User: The target is a DUF3244 domain-containing protein from Acanthoscelides obtectus.

Target sequence: MDLNKINEIAATGHTSKPKKNLYELPLNQYQTVFSLRIVQGRFGQVPLVELQNFIVFLPGRATEVIIENLENFTPGRYAIAYTGSEASSFEDNQVHHFKLKDLHE

Starting nanobody, numbered sequentially along the chain: QLQLVESGGGLVQAGGSLRLSCTASGFTLIMGWFRQGPGKEREFVASIISSTGKTYYADSVKGRFTISRDNAKNTLYLQMNSLKSEDTAVYYCATGNELRPGRGSPEYYDYWGKGTRVTVSS

Structure prediction before any mutation:
């Protein structure tokens, strides 16, 4: 039994929802966003959204724009969809895209 | 485990200036200053986002106080000018490991210093 891993999980933040990758979300299907925050990731600060059953990390390139708009966020007002990917010229990487929409519009 | 060390408080005459400092012993995403005056609840003063340098101020201190940060030293400053008697309070440094909406809300800050007293005499 890996006690360090168990204790690390027990000490993590206040969400217990499992992680899902952005590209694992159904294409072009909007899901309600219940929380939005910025956390420290391995390669810098990244956005984290909470959906009904999962948490999802967003691409780091969105971090600064999300920080600029963070105080305008209202739980349950917005939805997110995965909108596909395109190839990057760097190391076979994929660039994944997403779209937010205001459910009140 | 994260430790916050405030300094720079003291007694100053109205119209005077003080500079508060706060050094964090670890990683922070947002840092801020709160204060608690006699018989009052703790209130937001100012905050700064570490990565962007974007700042926010309570209306009561805008134009008089300036928050800044030395990212290399993980040190937060509060320059307080044109001090008034109503600025008398214990000033607390606070840090958060996540950025959430409502950055003026104390419950979104994870770590707090012990405070430094500022007294503004008439």
């Amino acid at each position: 039994m890996d006690l360090n891993k168990i204790n690390e999980i027990a000490a993590t933040g206040h969400t217990s929802k499992p992680k899902k990758n952005l590209y694992e979300l159904p294409l072009n299907q909007y899901q309600t966003v219940f929380s939005l925050r910025i956390v420290q990731g391995r390669f810098g600060q990244v956005p984290l959204v909470e959906l009904q059953n999962f948490i999802v990390f967003l691409p780091g390139r969105a971090t600064e724009v999300i920080i600029e708009n963070l105080e305008n966020f209202t739980p349950g007002r917005y939805a997110i969809a995965y909108t596909g990917s395109e190839a990057s010229s760097f190391e076979d990487n994929q660039v994944h895209h997403f779209k937010l929409k205001d459910l009140h519009e | 485990q994260l430790q916050l060390v405030e300094s720079g408080g003291g007694l100053v005459q109205a119209g005077g200036s003080l500079r508060l400092s706060c050094t964090a012993s670890g990683f922070t995403l947002i840092m801020g200053w709160f204060r608690q005056g006699p018989g009052k609840e703790r209130e937001f003063v100012a905050s700064i986002i570490s990565s962007t340098g974007k700042t926010y101020y309570a209306d009561s201190v805008k134009g008089r106080f300036t928050i800044s940060r030395d990212n290399a030293k993980n040190t937060l400053y509060l320059q307080m000018n044109s001090l008034k008697s109503e600025d008398t309070a214990v000033y607390y440094c606070a840090t958060g490991n996540e950025l959430r909406p409502g950055r003026g809300s104390p419950e979104y800050y994870d770590y707090w210093g012990k405070g430094t007293r500022v007294t503004v005499s008439s």

Advisor: All structures and binding effects described here are computed predictions, not laboratory measurements.

User: The first trial makes L29Y and P101W. Binder L29 touches target I38, V39 and Q45, while P101 rests on target L70 and F73. True or false: these mutations are predicted to cost binding.

Advisor: True, predicted binding falls sharply. The binder has no reliable placement, so no new contacts can be read. The aromatic rings may be too bulky, but this pair cannot separate their effects. The starting design remains the parent sequence.

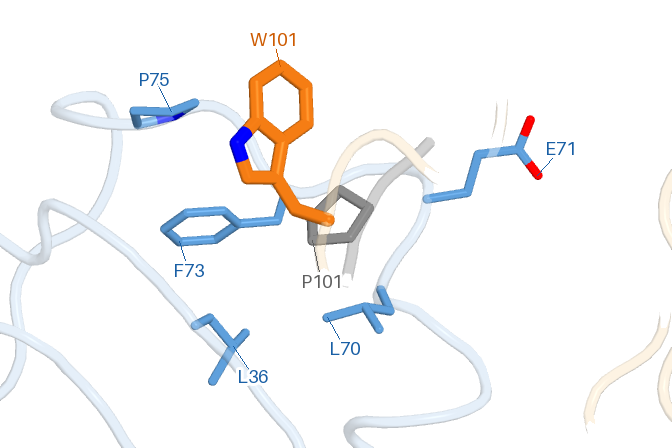
P101W near target L70 and F73, with the old side chain gray, the new one orange and target residues blue. In every panel, a dashed line is a polar contact in that particular model; the text counts only contacts that most of the models share.

User: I'm deciding whether to order L99I with R100G. Binder L99 makes a backbone hydrogen bond with target I38 and touches I38, I67 and L70; R100 sits near the target's likewise positive R37. Is predicted binding better or worse?

Advisor: Far worse, with no dependable complex predicted. Any relief of charge repulsion is apparently outweighed, perhaps because glycine loosens the loop or isoleucine fits poorly.

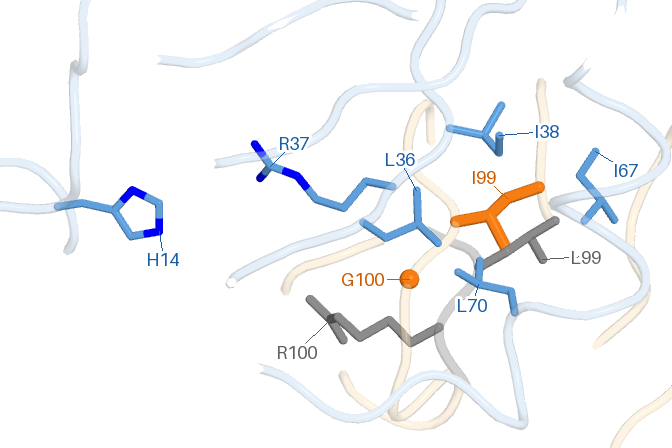
L99I and R100G with target R37, I38, I67 and L70.

User: Would L29Q with R103P be expected to bind weaker or stronger? L29 lies against target I38, V39 and Q45. R103 meets target E71 through packing, a salt bridge and a backbone hydrogen bond.

Advisor: Much weaker, according to the prediction, which settles on no clear arrangement. Polar glutamine may suit the greasy I38 and V39 poorly, and proline cannot donate a backbone hydrogen bond. Either could matter.

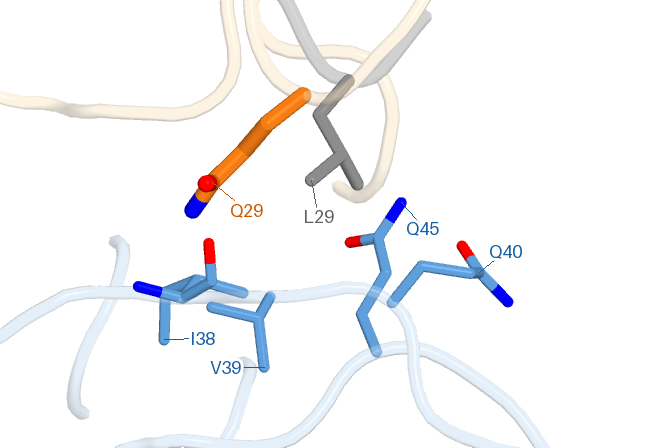
L29Q, laid onto the earlier design's pose, beside target I38, V39 and Q45.

User: Binder E98 forms a salt bridge with target R37 and touches V39. Is E98R deleterious to predicted binding?

Advisor: Yes, severely, and the modelled binder no longer docks convincingly. The charge reversal probably turns attraction to R37 into repulsion.

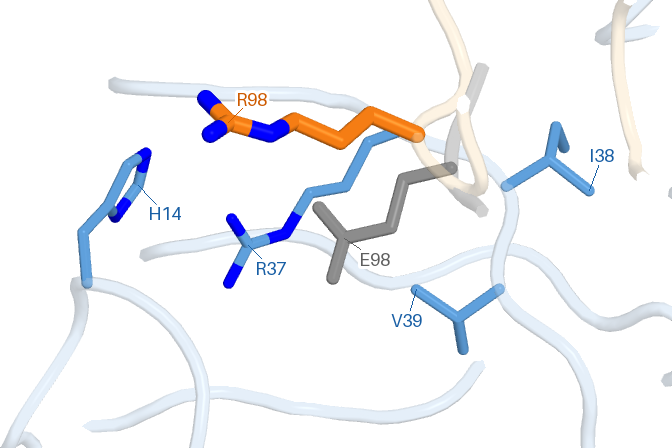
E98R, superimposed on the earlier design's pose, beside target R37 and V39.

User: L29S and R103Y replace the leucine on target I38, V39 and Q45 and the arginine paired with target E71. True or false: predicted binding suffers.

Advisor: True, binding is predicted to drop, and the binder's position becomes uncertain. Serine may be too small and polar to replace leucine, while tyrosine gives up the salt bridge. Neither effect is isolated.

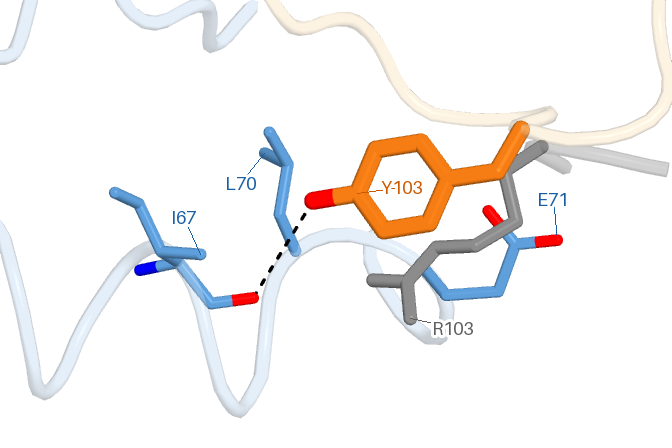
R103Y near target I67, L70 and E71.

User: I'm considering R103P with S105K. R103 holds target E71, whereas S105 has no consistent partner. Is the forecast better or worse than for the parent sequence?

Advisor: Neither, predicted binding is about the same, so the pair is not kept. Neither new residue steadily touches the target. Binder G102 loses its backbone hydrogen bond to E71, while binder K54 gains a hydrogen bond to the backbone of target E68, possibly compensating. This tolerance hints that L29Q is the main problem in the earlier pairing with R103P.

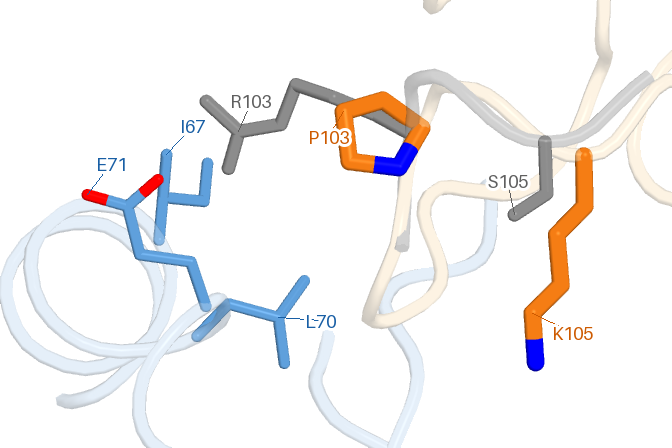
R103P and S105K with target I67, L70 and E71.

User: Would P101W alone, replacing the proline on target L70 and F73, be modelled as weaker or stronger?

Advisor: Much weaker, with no trustworthy placement predicted. This mutation is damaging even without L29Y. Proline probably supplies a compact fit and a loop shape that tryptophan cannot reproduce.

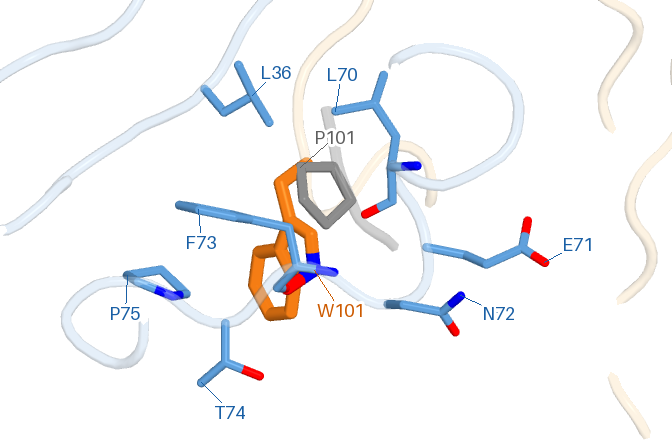
P101W among target L36, L70, F73 and P75.

User: Is L99V with Y108N predicted to be deleterious? L99 bonds to the backbone of target I38 and contacts I38, I67 and L70. Y108 has no lasting target contact.

Advisor: No, it is predicted to be advantageous, and this variant becomes the parent sequence. V99 keeps the backbone bond and the packing against I38 and L70, though it leaves I67. N108 makes no steady contact, and binder T52 now touches target E64. Valine's preference for an extended backbone may suit pairing with the target strand, but Y108N could contribute indirectly.

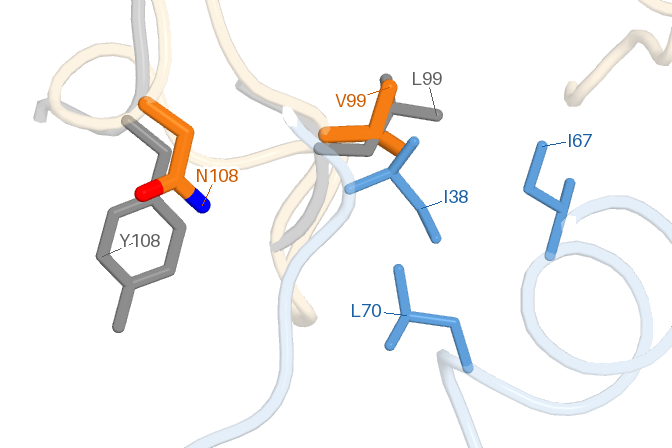
L99V and Y108N with target I38, I67 and L70.

User: True or false: R103I, replacing the arginine that forms a salt bridge with target E71, would cost some predicted binding.

Advisor: False, it gains predicted binding and joins the parent sequence. I103 retains the backbone hydrogen bond and packing with E71, while the salt bridge disappears, as does binder T52's packing on target E64. The charge pair seems dispensable, perhaps because water competes for it and a less flexible side chain is cheaper to hold in place.

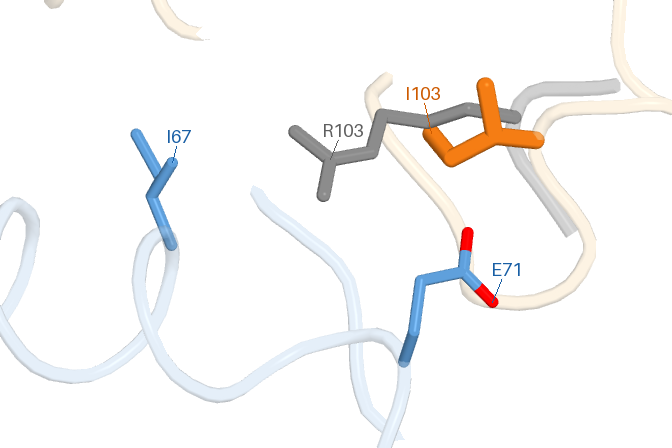
R103I beside target I67 and E71.

User: I might order F27V with T52V. F27 rests against target Q40, and T52 only grazes target E64 and I67. Is binding expected to be better or worse?

Advisor: Better, predicted binding improves, and both mutations carry forward. V27 hardly reaches Q40, but V52 settles against E64 and I67. Swapping threonine's hydroxyl for a methyl plausibly suits the nonpolar surface around I67, although the gain cannot be assigned to either mutation alone.

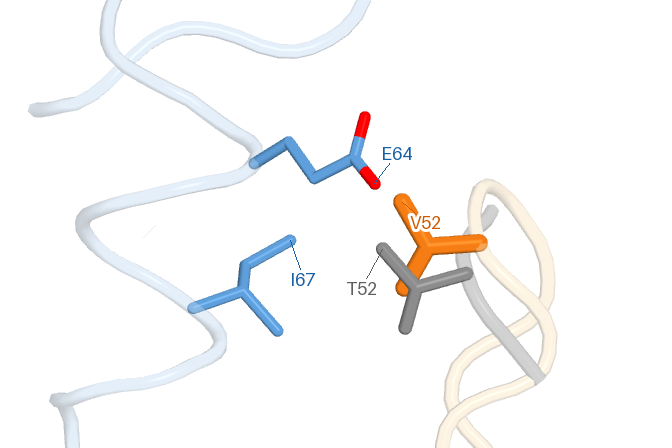
T52V beside target E64 and I67.

User: Would P101L be predicted to bind weaker or stronger? The proline still sits on target L70 and F73.

Advisor: Far weaker, most likely, as the prediction yields no well-defined complex. With both leucine and tryptophan faring badly, hydrophobicity looks insufficient here. Proline's small size or backbone constraint probably matters.

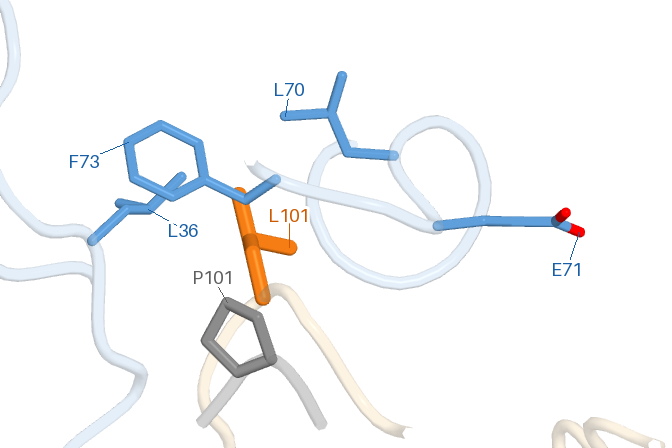
P101L near target L36, L70 and F73.

User: Is E98S deleterious in the prediction? It removes the glutamate that pairs with target R37 and leans on V39.

Advisor: Yes, it is predicted to be deleterious. S98 only brushes target R37, I38 and V39. Removing the negative charge hurts here and reversing it hurts greatly in the earlier trial, suggesting that this salt bridge is valuable.

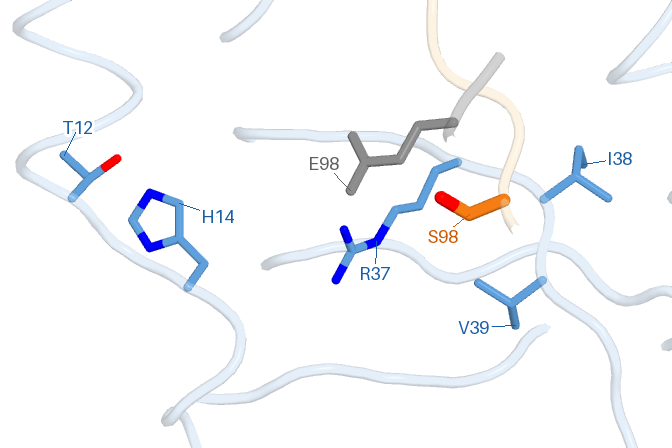
E98S with target R37, I38 and V39.

User: Binder I49 touches target I67, and V52 touches target E64 and I67. True or false: I49Y with V52Y would lose predicted binding.

Advisor: True, predicted binding declines. Yet Y49 reaches target I38, Q45 and I67 and hydrogen bonds to Q45, while Y52 lies along E64, I67 and E68 and hydrogen bonds to E68. These richer contacts do not explain the loss; fitting the large rings may carry a cost.

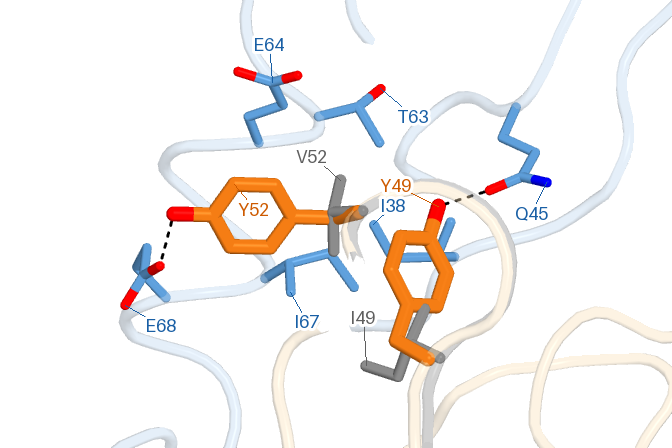
I49Y and V52Y with target Q45, E64, I67 and E68.

User: I'm weighing I103V. I103 lies against target E71 and makes a backbone hydrogen bond to it. Better or worse in the prediction?

Advisor: Neither, computed binding is about the same, and the parent sequence keeps I103. V103 still touches E71 without the hydrogen bond, and binder V99 loses contact with target L70. A smaller branched side chain appears adequate.

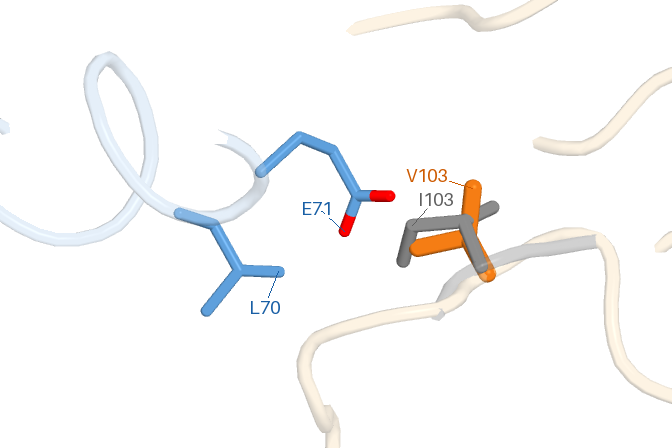
I103V beside target L70 and E71.

User: V99L and I103R restore the starting residues. V99 contacts target I38 and L70, and I103 contacts target E71. Would the modelled binding be weaker or stronger?

Advisor: Weaker, the prediction says. L99 regains target I67, R103 regains its salt bridge, and binder L29 picks up target I38, so contacts alone do not account for it. The result agrees with the earlier gains and may reflect a loop that favors stiffer, beta-branched residues.

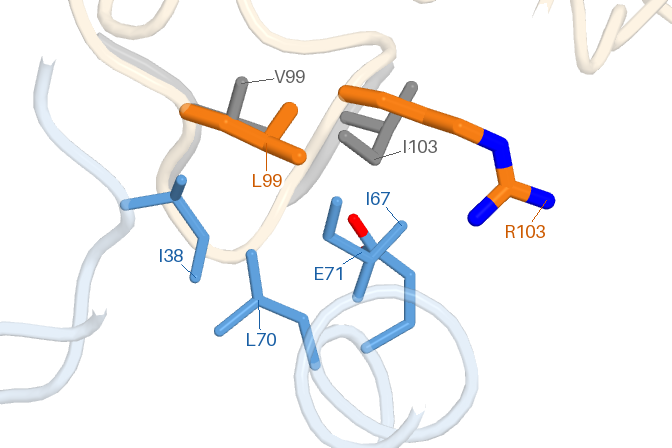
V99L and I103R with target I38, I67, L70 and E71.

User: Is S51Y with V99F expected to be deleterious? S51 touches and hydrogen bonds to target Q45, while V99 sits against target I38 and L70.

Advisor: Yes, predicted binding is reduced. Y51 touches Q45 but loses the hydrogen bond. F99 keeps the backbone bond and spreads across target I38, I67, L70 and E71. The missing polar contact or crowding by phenylalanine could be responsible.

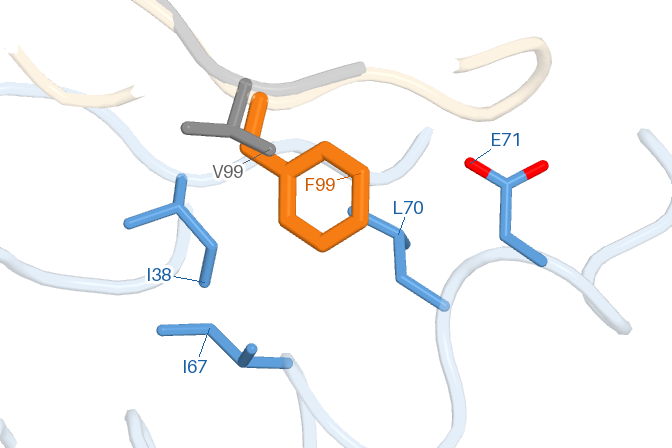
V99F among target I38, I67, L70 and E71.

User: L29 now touches target V39, Q40 and Q45, and R100 lies against target R37 despite their like charges. True or false: L29F with R100I would cost predicted binding.

Advisor: True, the predicted loss is large. F29 contacts target I38, Q45 and I67, and I100 stays against R37. Binder S51 loses its hydrogen bond to Q45, and binder V99 its packing on I38. The ring may displace these neighbors, though R100I could share the blame.

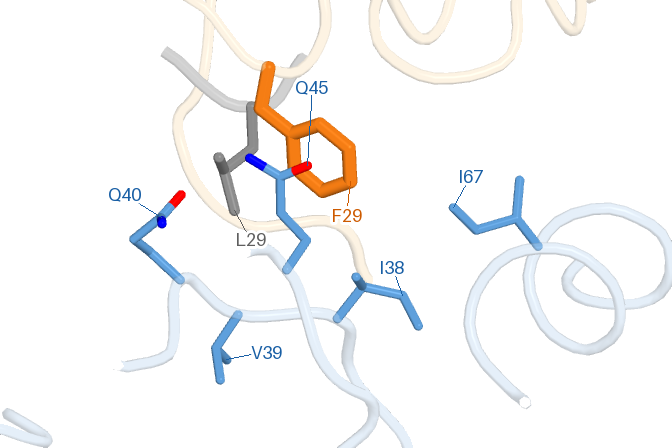
L29F with target I38, V39, Q45 and I67.

User: Before I order R100H with I103N, is it expected to bind better or worse? R100 adjoins target R37, and I103 has packing and a backbone hydrogen bond with target E71.

Advisor: Worse, expected binding drops. H100 still touches R37, while N103 hydrogen bonds to E71 but no longer packs against it. That lost packing may matter, or arginine at 100 may be more useful than its charge suggests.

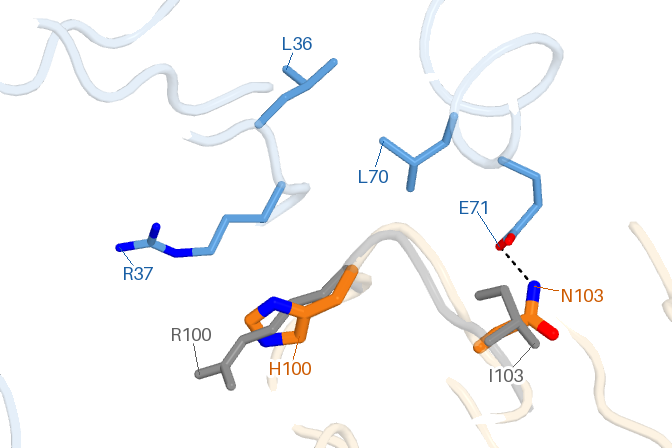
R100H and I103N with target R37 and E71.

User: V27 only skims target Q40. Would V27L be predicted to bind weaker or stronger than the parent sequence?

Advisor: Probably neither, as the predictions are roughly equal, and V27 stays. L27 makes fuller contact with Q40, while binder V99 loses its contact with target L70. Reaching Q40 from here seems to offer little net benefit.

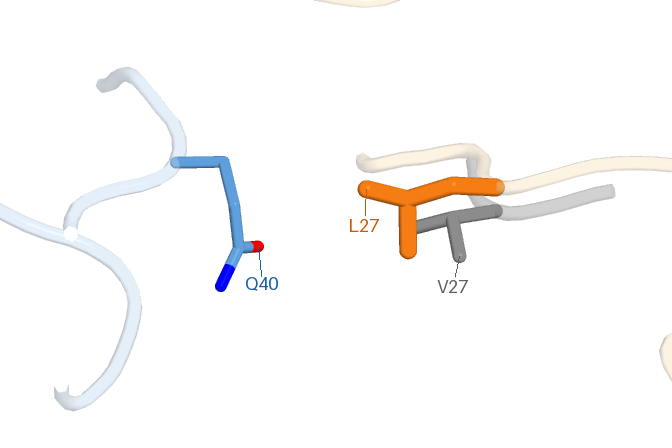
V27L beside target Q40.

User: Which design comes out best overall?

Advisor: The one carrying F27V, T52V, L99V, R103I and Y108N. It is predicted to bind far better than the starting nanobody, and its interface is modelled with confidence.

Its sequence: QLQLVESGGGLVQAGGSLRLSCTASGVTLIMGWFRQGPGKEREFVASIISSVGKTYYADSVKGRFTISRDNAKNTLYLQMNSLKSEDTAVYYCATGNEVRPGIGSPENYDYWGKGTRVTVSS

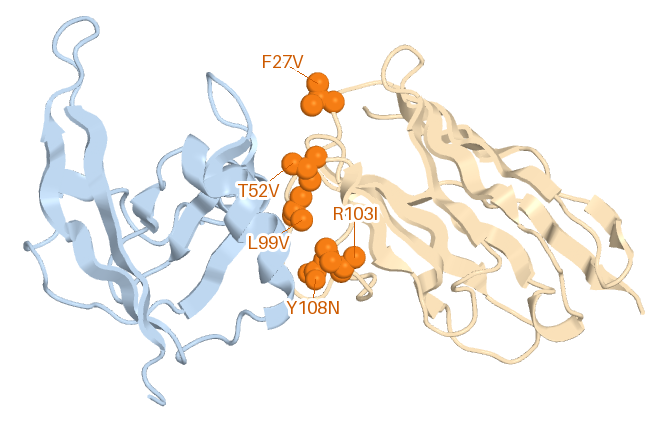
The whole final complex, with the target pale blue, the binder pale orange and side chains that differ from the start as orange spheres.

User: What does this target want from a binder?

Advisor: The predictions favor compact side chains spanning the target's strand residues R37 to Q40 and Q45 and its helical surface from E64 to E71.

Binder positions 98 to 103 form the heart of the interface. The favored residues are glutamate at 98 to pair with target R37, valine at 99 with its backbone bonded to target I38, and proline at 101 against target L70 and F73. Binder G102 and I103 add backbone hydrogen bonds to target E71. Position 103 needs no positive charge, and valine serves about as well as isoleucine.

Around that loop, the best predicted design places L29 on target V39, Q40 and Q45, and the small, polar S51 within hydrogen bonding reach of Q45. Its aliphatic I49 and V52 cover target I67, and its K54 pairs with target E68. Position 27 accepts valine or leucine.

The predictions argue most directly against replacing binder P101 or removing the negative charge at 98. They also disfavor variants that replace L29 or R100, or put aromatic rings at 49, 51, 52 or 99, although that evidence comes only from paired mutations. Extra contacts alone are a poor guide, since several variants touch more of this target and are still predicted to bind less well.